The target is an SRPBCC family protein from Cyanobacteriota.

Target sequence: MTSPQIFEQTILIKASATIVERCFTDLELMHRWLNPALKCEPIREWNTDIGGRSRFIIKIPPINPTLISHVVEREPGLIVWQFTGFFKGRDRWECQPISKGTKLINRFEFDVPNPLINWGFNQFAASWTKKDMKAQLRRLKRVAEEIYQLECS

Starting minibinder sequence: NDEERYRTPEGRAEYLRRSRLNMILIVLIVLGFMVIADDSLSPAEKRRRLAYIGGLIAETKAAMQ

Backbone model:
């Protein structure tokens, strides 16, 4: 019996949808807003078309929990990665143009197959994880708005 | 007051340092529960891995001070 953990967050960004999309599909831009303990790297080449593969590493030597991911959905303004490894789940990123910028939506889902692990996560990690993901989105917003000012002002 | 923390380079650096340490701590706690829940591990192996993870938790908490 599984109890998925779901984190969905939305933020409004004063930048074009194209610039916002670059922030979550361009590897170098991603490292400007990810938690510094996280690293994303390509398995072969960096590719955000369907089937593109990558590693997502939590840098805690020597353990370094790792996820293997691949793109399962891709449209303009939308990418969904499916991942396995340390946990399994989906990471969905969507940006929607609006009158004064872009609405960015991130939905992160992962399965917790063991009830004891699920309980421990809920007691000690879930609240902080939600807070950290929100902080990452705020950093992404700053990166996107900086790029927008430099390129479009 | 996240905005105030980010106003100076020193504030940003400290915020990012604590953000990294918090991530490490949470993952170590989850790893501990994964060890506890792993039915393929002997009790002796669970004790050894939990002691190792516990040491890493203590180091992380000390760095956060």
């Amino acid at each position: 019996m599984t109890s998925p953990q779901i984190f969905e967050q939305t933020i409004l960004i004063k930048a074009s949808a194209t610039i916002v999309e670059r922030c979550f599909t361009d590897l170098e831009l991603m490292h400007r807003w990810l938690n510094p303990a996280l690293k994303c790297e390509p398995i072969r080449e960096w590719n955000t078309d369907i089937g593109g593969r990558s590693r997502f590493i939590i840098k805690i030597p020597p353990i370094n929990p790792t996820l293997i991911s691949h793109v399962v959905e891709r449209e303009p303004g939308l990418i969904v990665w499916q991942f396995t490894g340390f946990f399994k789940g989906r990471d969905r990123w969507e940006c929607q143009p609006i009158s004064k910028g872009t609405k960015l939506i991130n939905r992160f889902e992962f399965d917790v197959p063991n009830p004891l692990i699920n309980w421990g996560f809920n007691q000690f990690a879930a609240s902080w994880t939600k807070k950290d993901m929100k902080a990452q989105l705020r950093r992404l917003k700053r990166v996107a708005e900086e790029i927008y000012q430099l390129e479009c002002s | 007051n996240d905005e105030e923390r980010y106003r100076t380079p020193e504030g940003r650096a400290e915020y990012l340092r604590r953000s990294r340490l918090n991530m490490i701590l949470i993952v170590l706690i989850v790893l501990g529960f994964m060890v506890i829940a792993d039915d393929s591990l002997s009790p002796a192996e669970k004790r050894r891995r939990l002691a190792y993870i516990g040491g890493l938790i203590a180091e992380t908490k000390a760095a956060m001070q």

All structures and binding effects here are model predictions, and experiments might show otherwise.

## Candidate 1

M34W and A37L enlarged two residues on the binder's second helix: Met34, which lay against target Phe86, Phe87 and Ile117, and Ala37, which met target Ile117. The candidate ranked worse than its parent, the starting design, and was dropped. Leu37 added target Leu116, but Trp34 lost Phe87, and binder Phe33 and Ile36 also lost packing, suggesting that the extra bulk crowded this end of the helix.

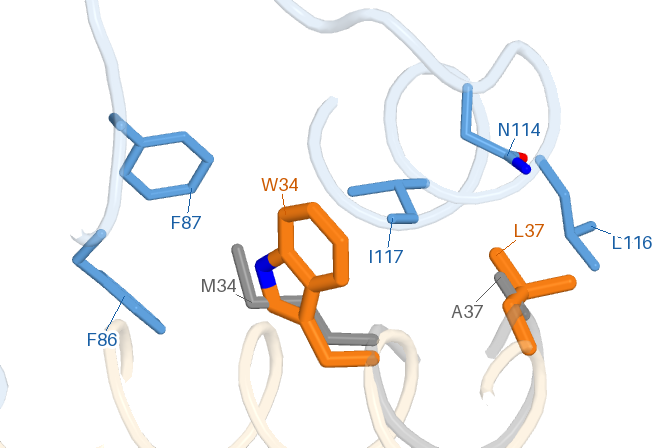
M34W and A37L near target Phe86, Phe87, Leu116 and Ile117, with old side chains gray, new ones orange and target residues blue. Throughout, dashed lines are the polar contacts of just the one model drawn; the description keeps to bonds found in a majority of the models.

## Candidate 2

I24W replaced an isoleucine resting on target Ile60, and L28A shortened a leucine that only grazed it. The ranking hardly moved, so the parent stayed. Trp24 kept Ile60 and hydrogen-bonded to the backbone of target Lys59, a gain perhaps offset by binder Val27 and Leu31 leaving target Phe86.

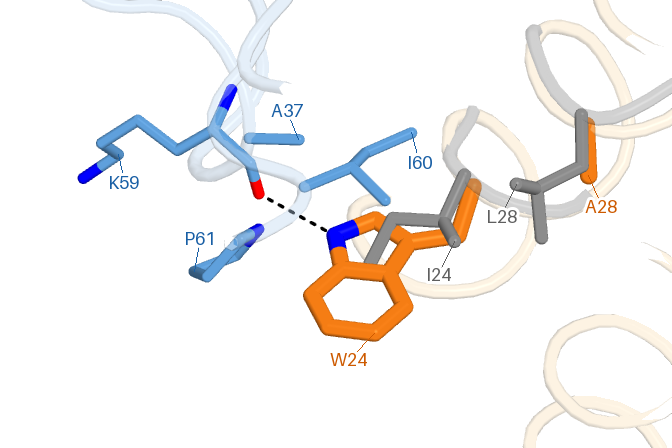
I24W and L28A beside target Lys59, Ile60 and Pro61.

## Candidate 3

D2N changed a first-helix residue that brushed target Arg138, while F33M removed a ring seated among target Leu116, Trp119, Gly120 and Phe124. The pair was predicted to impair binding severely and was discarded. No reliable pose emerged; flexible methionine may have filled that hydrophobic patch poorly, though neither swap was tested alone.

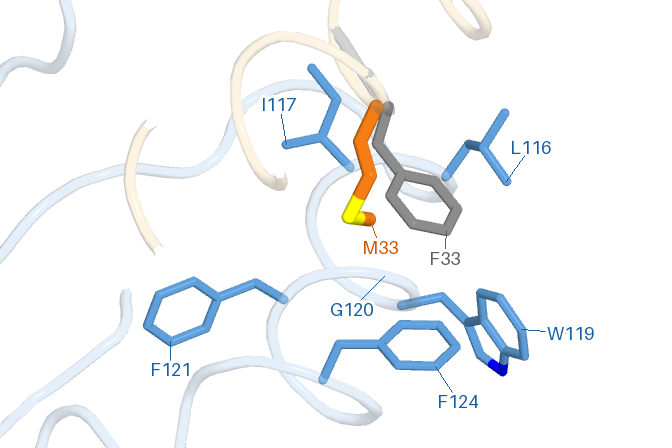
F33M overlaid on the parent's pose, among target Leu116, Trp119, Gly120 and Phe124.

## Candidate 4

S19W replaced a serine hydrogen-bonded to target Asn35 and Asp132, and M23N a methionine lying against target Asn35, Ala37, Leu38 and Trp128. This candidate ranked far worse, and the parent was kept. The binder could not be placed with confidence. Tryptophan may have overfilled a small polar site, while asparagine probably lacked methionine's nonpolar reach.

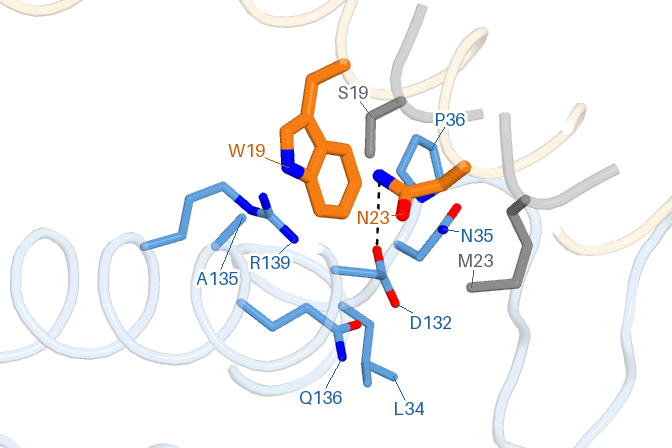
S19W and M23N with target Asn35, Pro36, Asp132 and Arg139.

## Candidate 5

Y6H and F33K altered both ends of the interface, where binder Tyr6 leaned on target Arg139 and Arg142 and binder Phe33 covered the patch around target Trp119. Predicted binding fell sharply, and neither swap was retained. With no dependable pose, the loss of aromatic packing at both ends was only a plausible explanation.

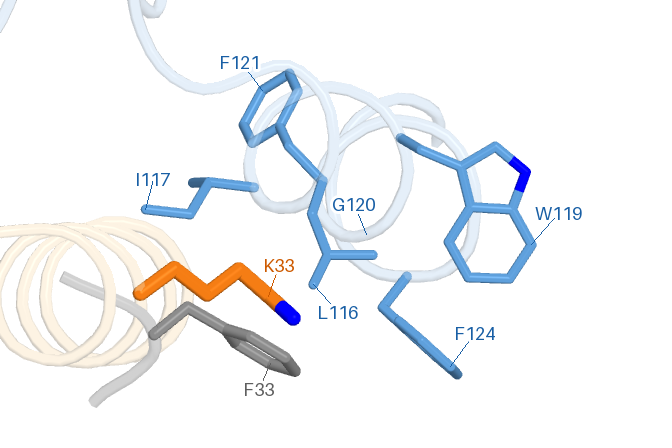
F33K near target Leu116, Trp119 and Phe124.

## Candidate 6

V27M lengthened a valine touching target Ile58, Ile60 and Phe86, and A37M an alanine touching target Ile117. The result ranked far worse than the parent and was set aside. Its binding mode was uncertain, but either methionine could have been too long for a closely fitting helix face.

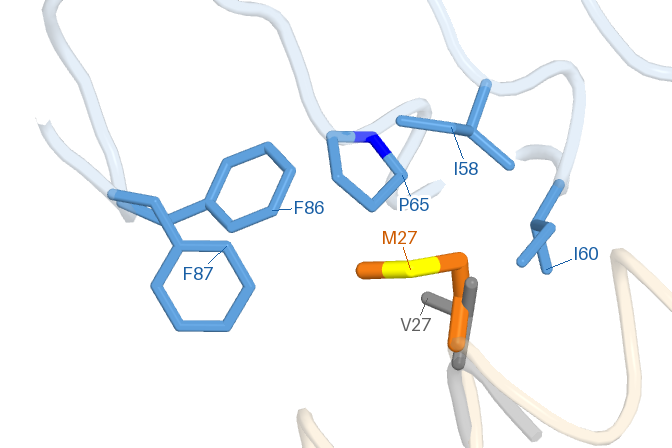
V27M beside target Ile58, Ile60 and Phe86.

## Candidate 7

L31Y replaced a leucine against target Ile63 and Phe86, and F33K again removed the ring beside target Trp119 and Phe124. The candidate ranked about level with the parent, which was retained. The binder shifted, with Tyr31 on target Phe86 and Lys33 against target Pro113 and Pro115. This different seating may have compensated for the missing phenylalanine, so it did not show that lysine suited the original patch.

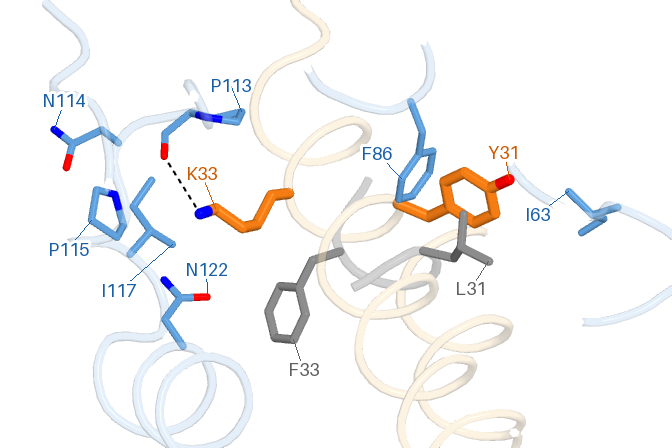
L31Y and F33K with target Ile63, Phe86, Pro113 and Pro115.

## Candidate 8

S19F removed the hydroxyl from the serine bonded to target Asn35 and Asp132, and Y52F changed a third-helix residue that skimmed target Pro62 and Ile63. The swaps were predicted to impair binding greatly and were dropped. No trustworthy pose was found. As in candidate 4, a large ring at binder position 19 was a likely source of crowding.

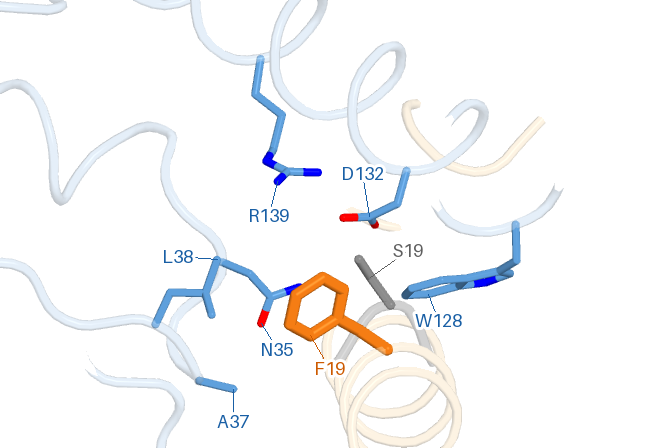
S19F near target Asn35, Trp128 and Asp132.

## Candidate 9

L31R and F33E put charges where the binder had met target Ile63 and Phe86, and the patch around target Trp119, respectively. The candidate ranked worse, leaving the parent in place. In a shifted pose, Arg31 scarcely reached Ile63, Glu33 lay on target Ile117, and binder Ser19 lost its backbone hydrogen bond to target Asn35. These nonpolar surfaces probably offered little in return for stripping water from the two charges.

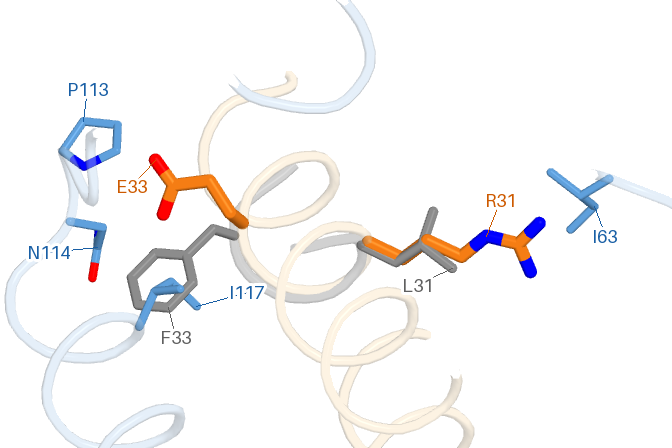
L31R and F33E near target Ile63, Pro113 and Ile117, with the parent overlaid on the new pose.

## Candidate 10

R20M replaced an arginine lying across target Pro36 and Ala37, and M23G deleted the side chain reaching target Leu38 and Trp128. The pair ranked far worse and went no further. No pose was convincing; glycine could have both left a cavity and destabilized the helix, although R20M may have contributed.

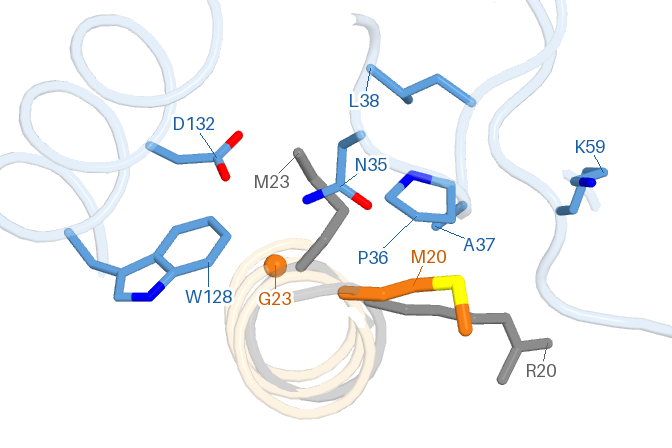
R20M and M23G overlaid on the parent's pose, by target Pro36, Ala37, Leu38 and Trp128.

## Candidate 11

M23E put an acid in place of the methionine between target Leu38 and Trp128, while I26W enlarged a residue touching target Ala125 and Trp128. A large loss of binding was predicted, so the parent stood. The complex could not be modelled reliably. A buried charge, an oversized ring or both may have been responsible.

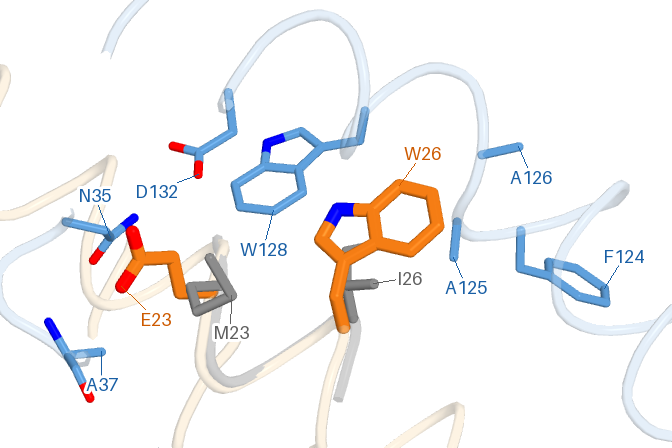
M23E and I26W overlaid on the parent's pose, near target Asn35, Ala125 and Trp128.

## Candidate 12

L16I reshaped a leucine touching target Pro36 and Arg139, and N22D charged a residue lying on target Trp128. Together they were predicted to improve binding greatly, and this candidate became the parent. Ile16 kept only Pro36 and Asp22 stayed on Trp128. Farther along, binder Leu28 settled onto target Ile60 and binder Leu31 reached target Pro65, while binder Ser19 lost its side-chain hydrogen bonds. The helix may have seated better, but the contacts at the swapped positions did not explain so large a gain.

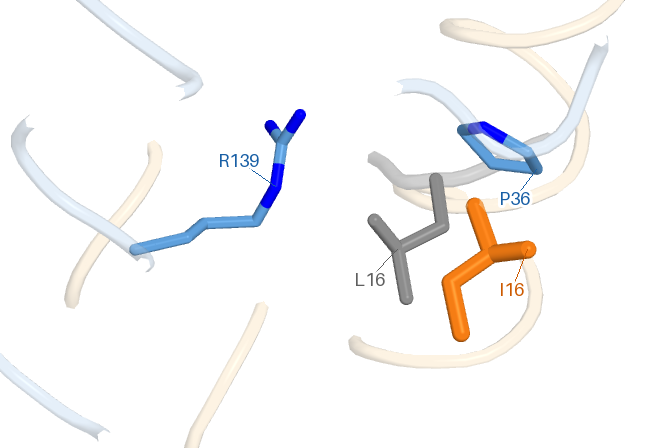
L16I beside target Pro36 and Arg139.

## Candidate 13

D22E extended the acid on target Trp128, and M23F put a ring where methionine met target Asn35, Ala37, Leu38 and Trp128. Predicted binding was essentially unchanged, and the swaps were not adopted. Glu22 hydrogen-bonded to Trp128, while Phe23 kept methionine's partners and added target Ile58. The site apparently accepted another large hydrophobic residue, though the added contacts brought no net benefit.

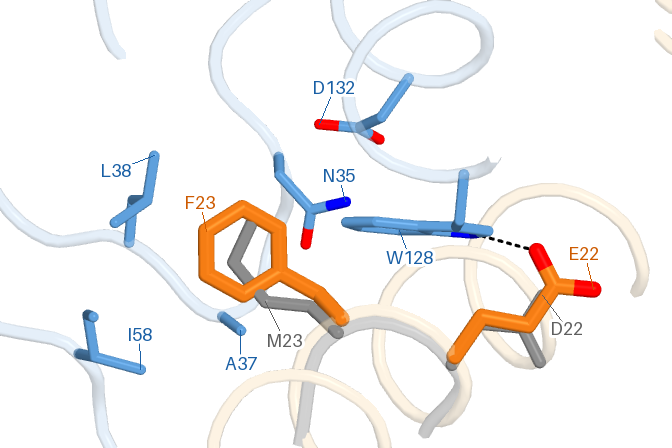
D22E and M23F with target Asn35, Leu38, Ile58 and Trp128.

## Candidate 14

L28Y and L31W made aromatics of two leucines, the first on target Ile60 and the second on target Ile63, Pro65 and Phe86. The candidate ranked far worse and was discarded. Tyr28 kept Ile60, but Trp31 left Pro65 and Phe86 to lie on target Pro62 and Ile63, and binder Met34 lost target Phe87. Tryptophan was possibly too broad for the leucine's recess.

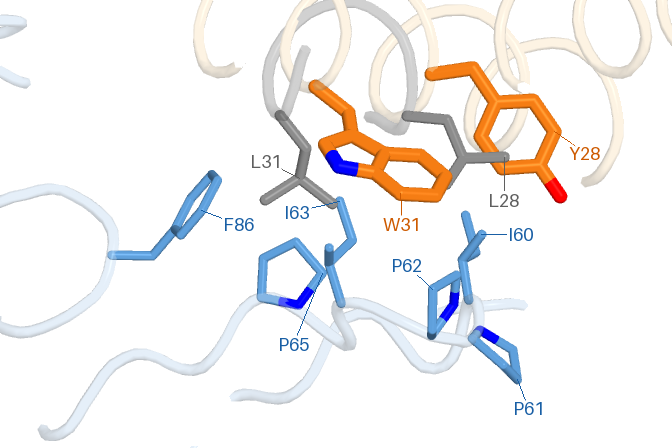
L28Y and L31W among target Ile60, Pro62, Ile63, Pro65 and Phe86.

## Candidate 15

I16L restored leucine where isoleucine touched target Pro36, and I26H replaced the residue against target Ala125 and Trp128. This combination ranked better and became the parent, with Asp22 carried along. Leu16 regained target Arg139, His26 kept both partners, and binder Val30 picked up target Phe121. Either the recovered packing or a compact ring beside Trp128 could have helped.

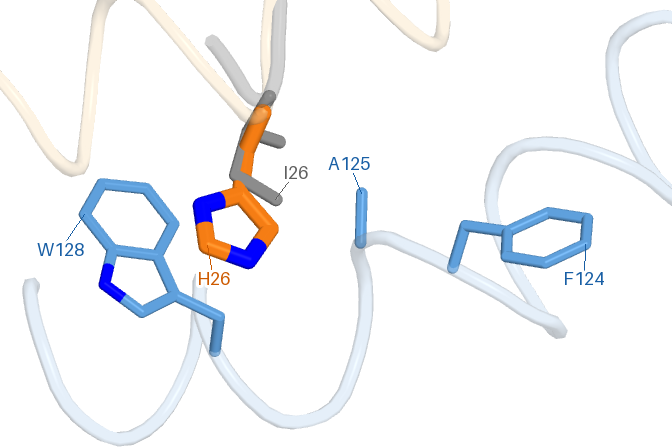
I26H next to target Phe124, Ala125 and Trp128.

## Candidate 16

Y15R replaced a tyrosine hydrogen-bonded to target Arg139, and I24V trimmed a residue on target Ile60. There was no clear change in rank, and the parent remained. Val24 still reached Ile60. Binder Arg15 and Arg12 sat near the like-charged target Arg142, and binder Tyr6 lost its packing, so this edge of the interface seemed fairly forgiving.

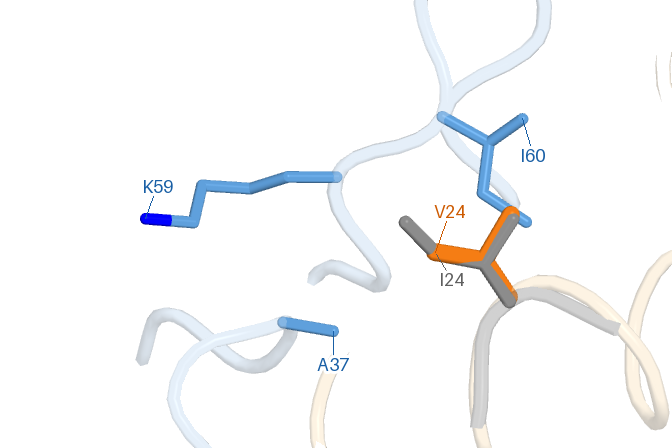
I24V near target Ala37, Lys59 and Ile60.

## Candidate 17

S19A changed a serine whose backbone bonded to target Asn35, and M23R replaced the methionine enclosed by target Asn35, Ala37, Leu38, Ile58 and Trp128. The swaps were predicted to impair binding heavily and were rejected. No credible pose resulted. Arginine in a largely nonpolar pocket was the likelier cause, since alanine can still make a backbone hydrogen bond.

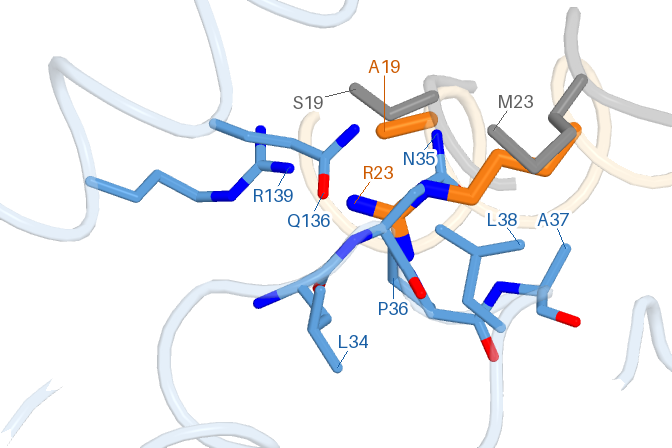
S19A and M23R overlaid on the parent's pose, by target Asn35, Ala37 and Leu38.

## Candidate 18

R20K and D22E preserved the charges of the residues on target Pro36 and Ala37 and on target Trp128, respectively. The candidate roughly tied with the parent and did not replace it. Lys20 kept its packing but approached the positive target Lys59, while Glu22 again hydrogen-bonded to Trp128. The two effects may have been small or cancelled out.

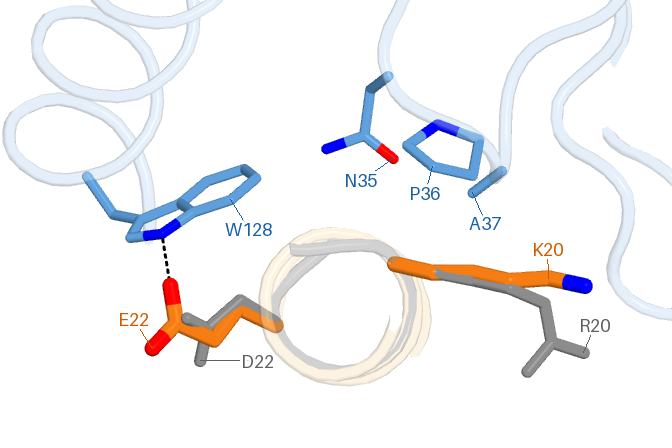
R20K and D22E with target Pro36, Ala37 and Trp128.

## Candidate 19

L16N put a polar residue in place of the leucine on target Pro36 and Arg139, and A37L enlarged the alanine against target Leu116 and Ile117. The pair ranked worse and was not kept. Asn16 lost Arg139, and although Leu37 held both partners, binder Phe33 and Ile36 came off Leu116. As in candidate 1, leucine may have wedged the helix end away.

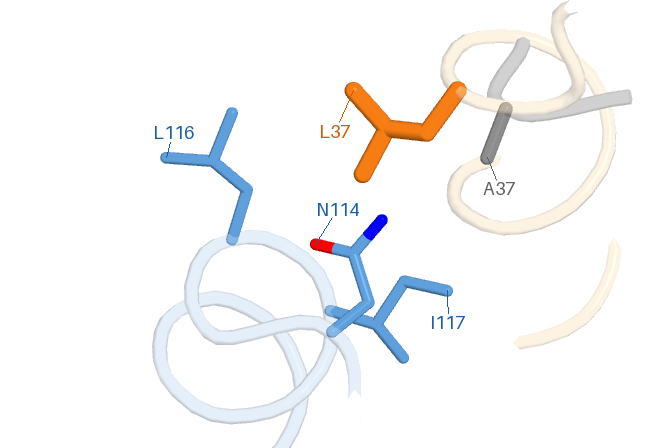
A37L beside target Asn114, Leu116 and Ile117.

## Final design

Candidate 15 was the best overall. It differed from the start by N22D and I26H, ranked far better, and had a confidently predicted interface.

Final sequence: NDEERYRTPEGRAEYLRRSRLDMILHVLIVLGFMVIADDSLSPAEKRRRLAYIGGLIAETKAAMQ

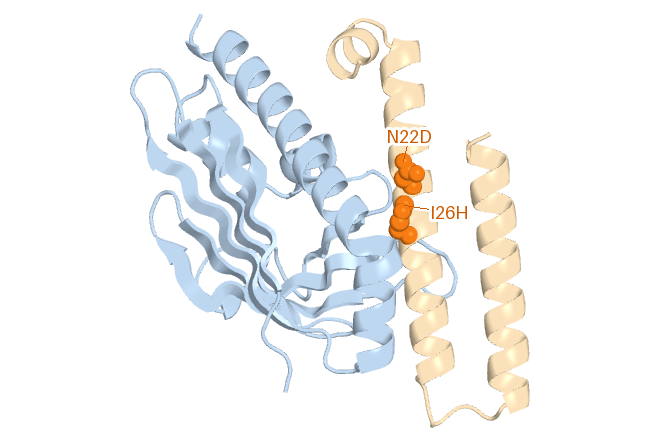
The final complex, with the target pale blue, the binder pale orange and the changed side chains, Asp22 and His26, as orange spheres.

The predictions favored a binder whose second helix laid a closely fitted hydrophobic face on the target. Binder position 23 suited methionine or phenylalanine between target Leu38, Ile58 and Trp128. Binder Ile24, Val27, Leu28 and Leu31 supplied aliphatic packing along target Ile58 to Pro65. Binder Phe33, Met34 and a small Ala37 covered target Phe86 and the helix from Leu116 to Phe124.

Beside that face, the preferred binder residues were an acid at 22 and histidine at 26 against target Trp128, a small Ser19 by target Asn35, and Leu16 on target Pro36 and Arg139. Binder Asp2 and Glu3 formed modelled salt bridges with target Arg138 and Arg142.

The predictions disfavored glycine, polar or charged residues at binder position 23, large rings at 19, and added bulk at 27, at 37, or at 28 and 31 together. Replacing Phe33 was tolerated only alongside L31Y, in a shifted pose. Because every candidate carried two swaps, these preferences for single positions remain inferences.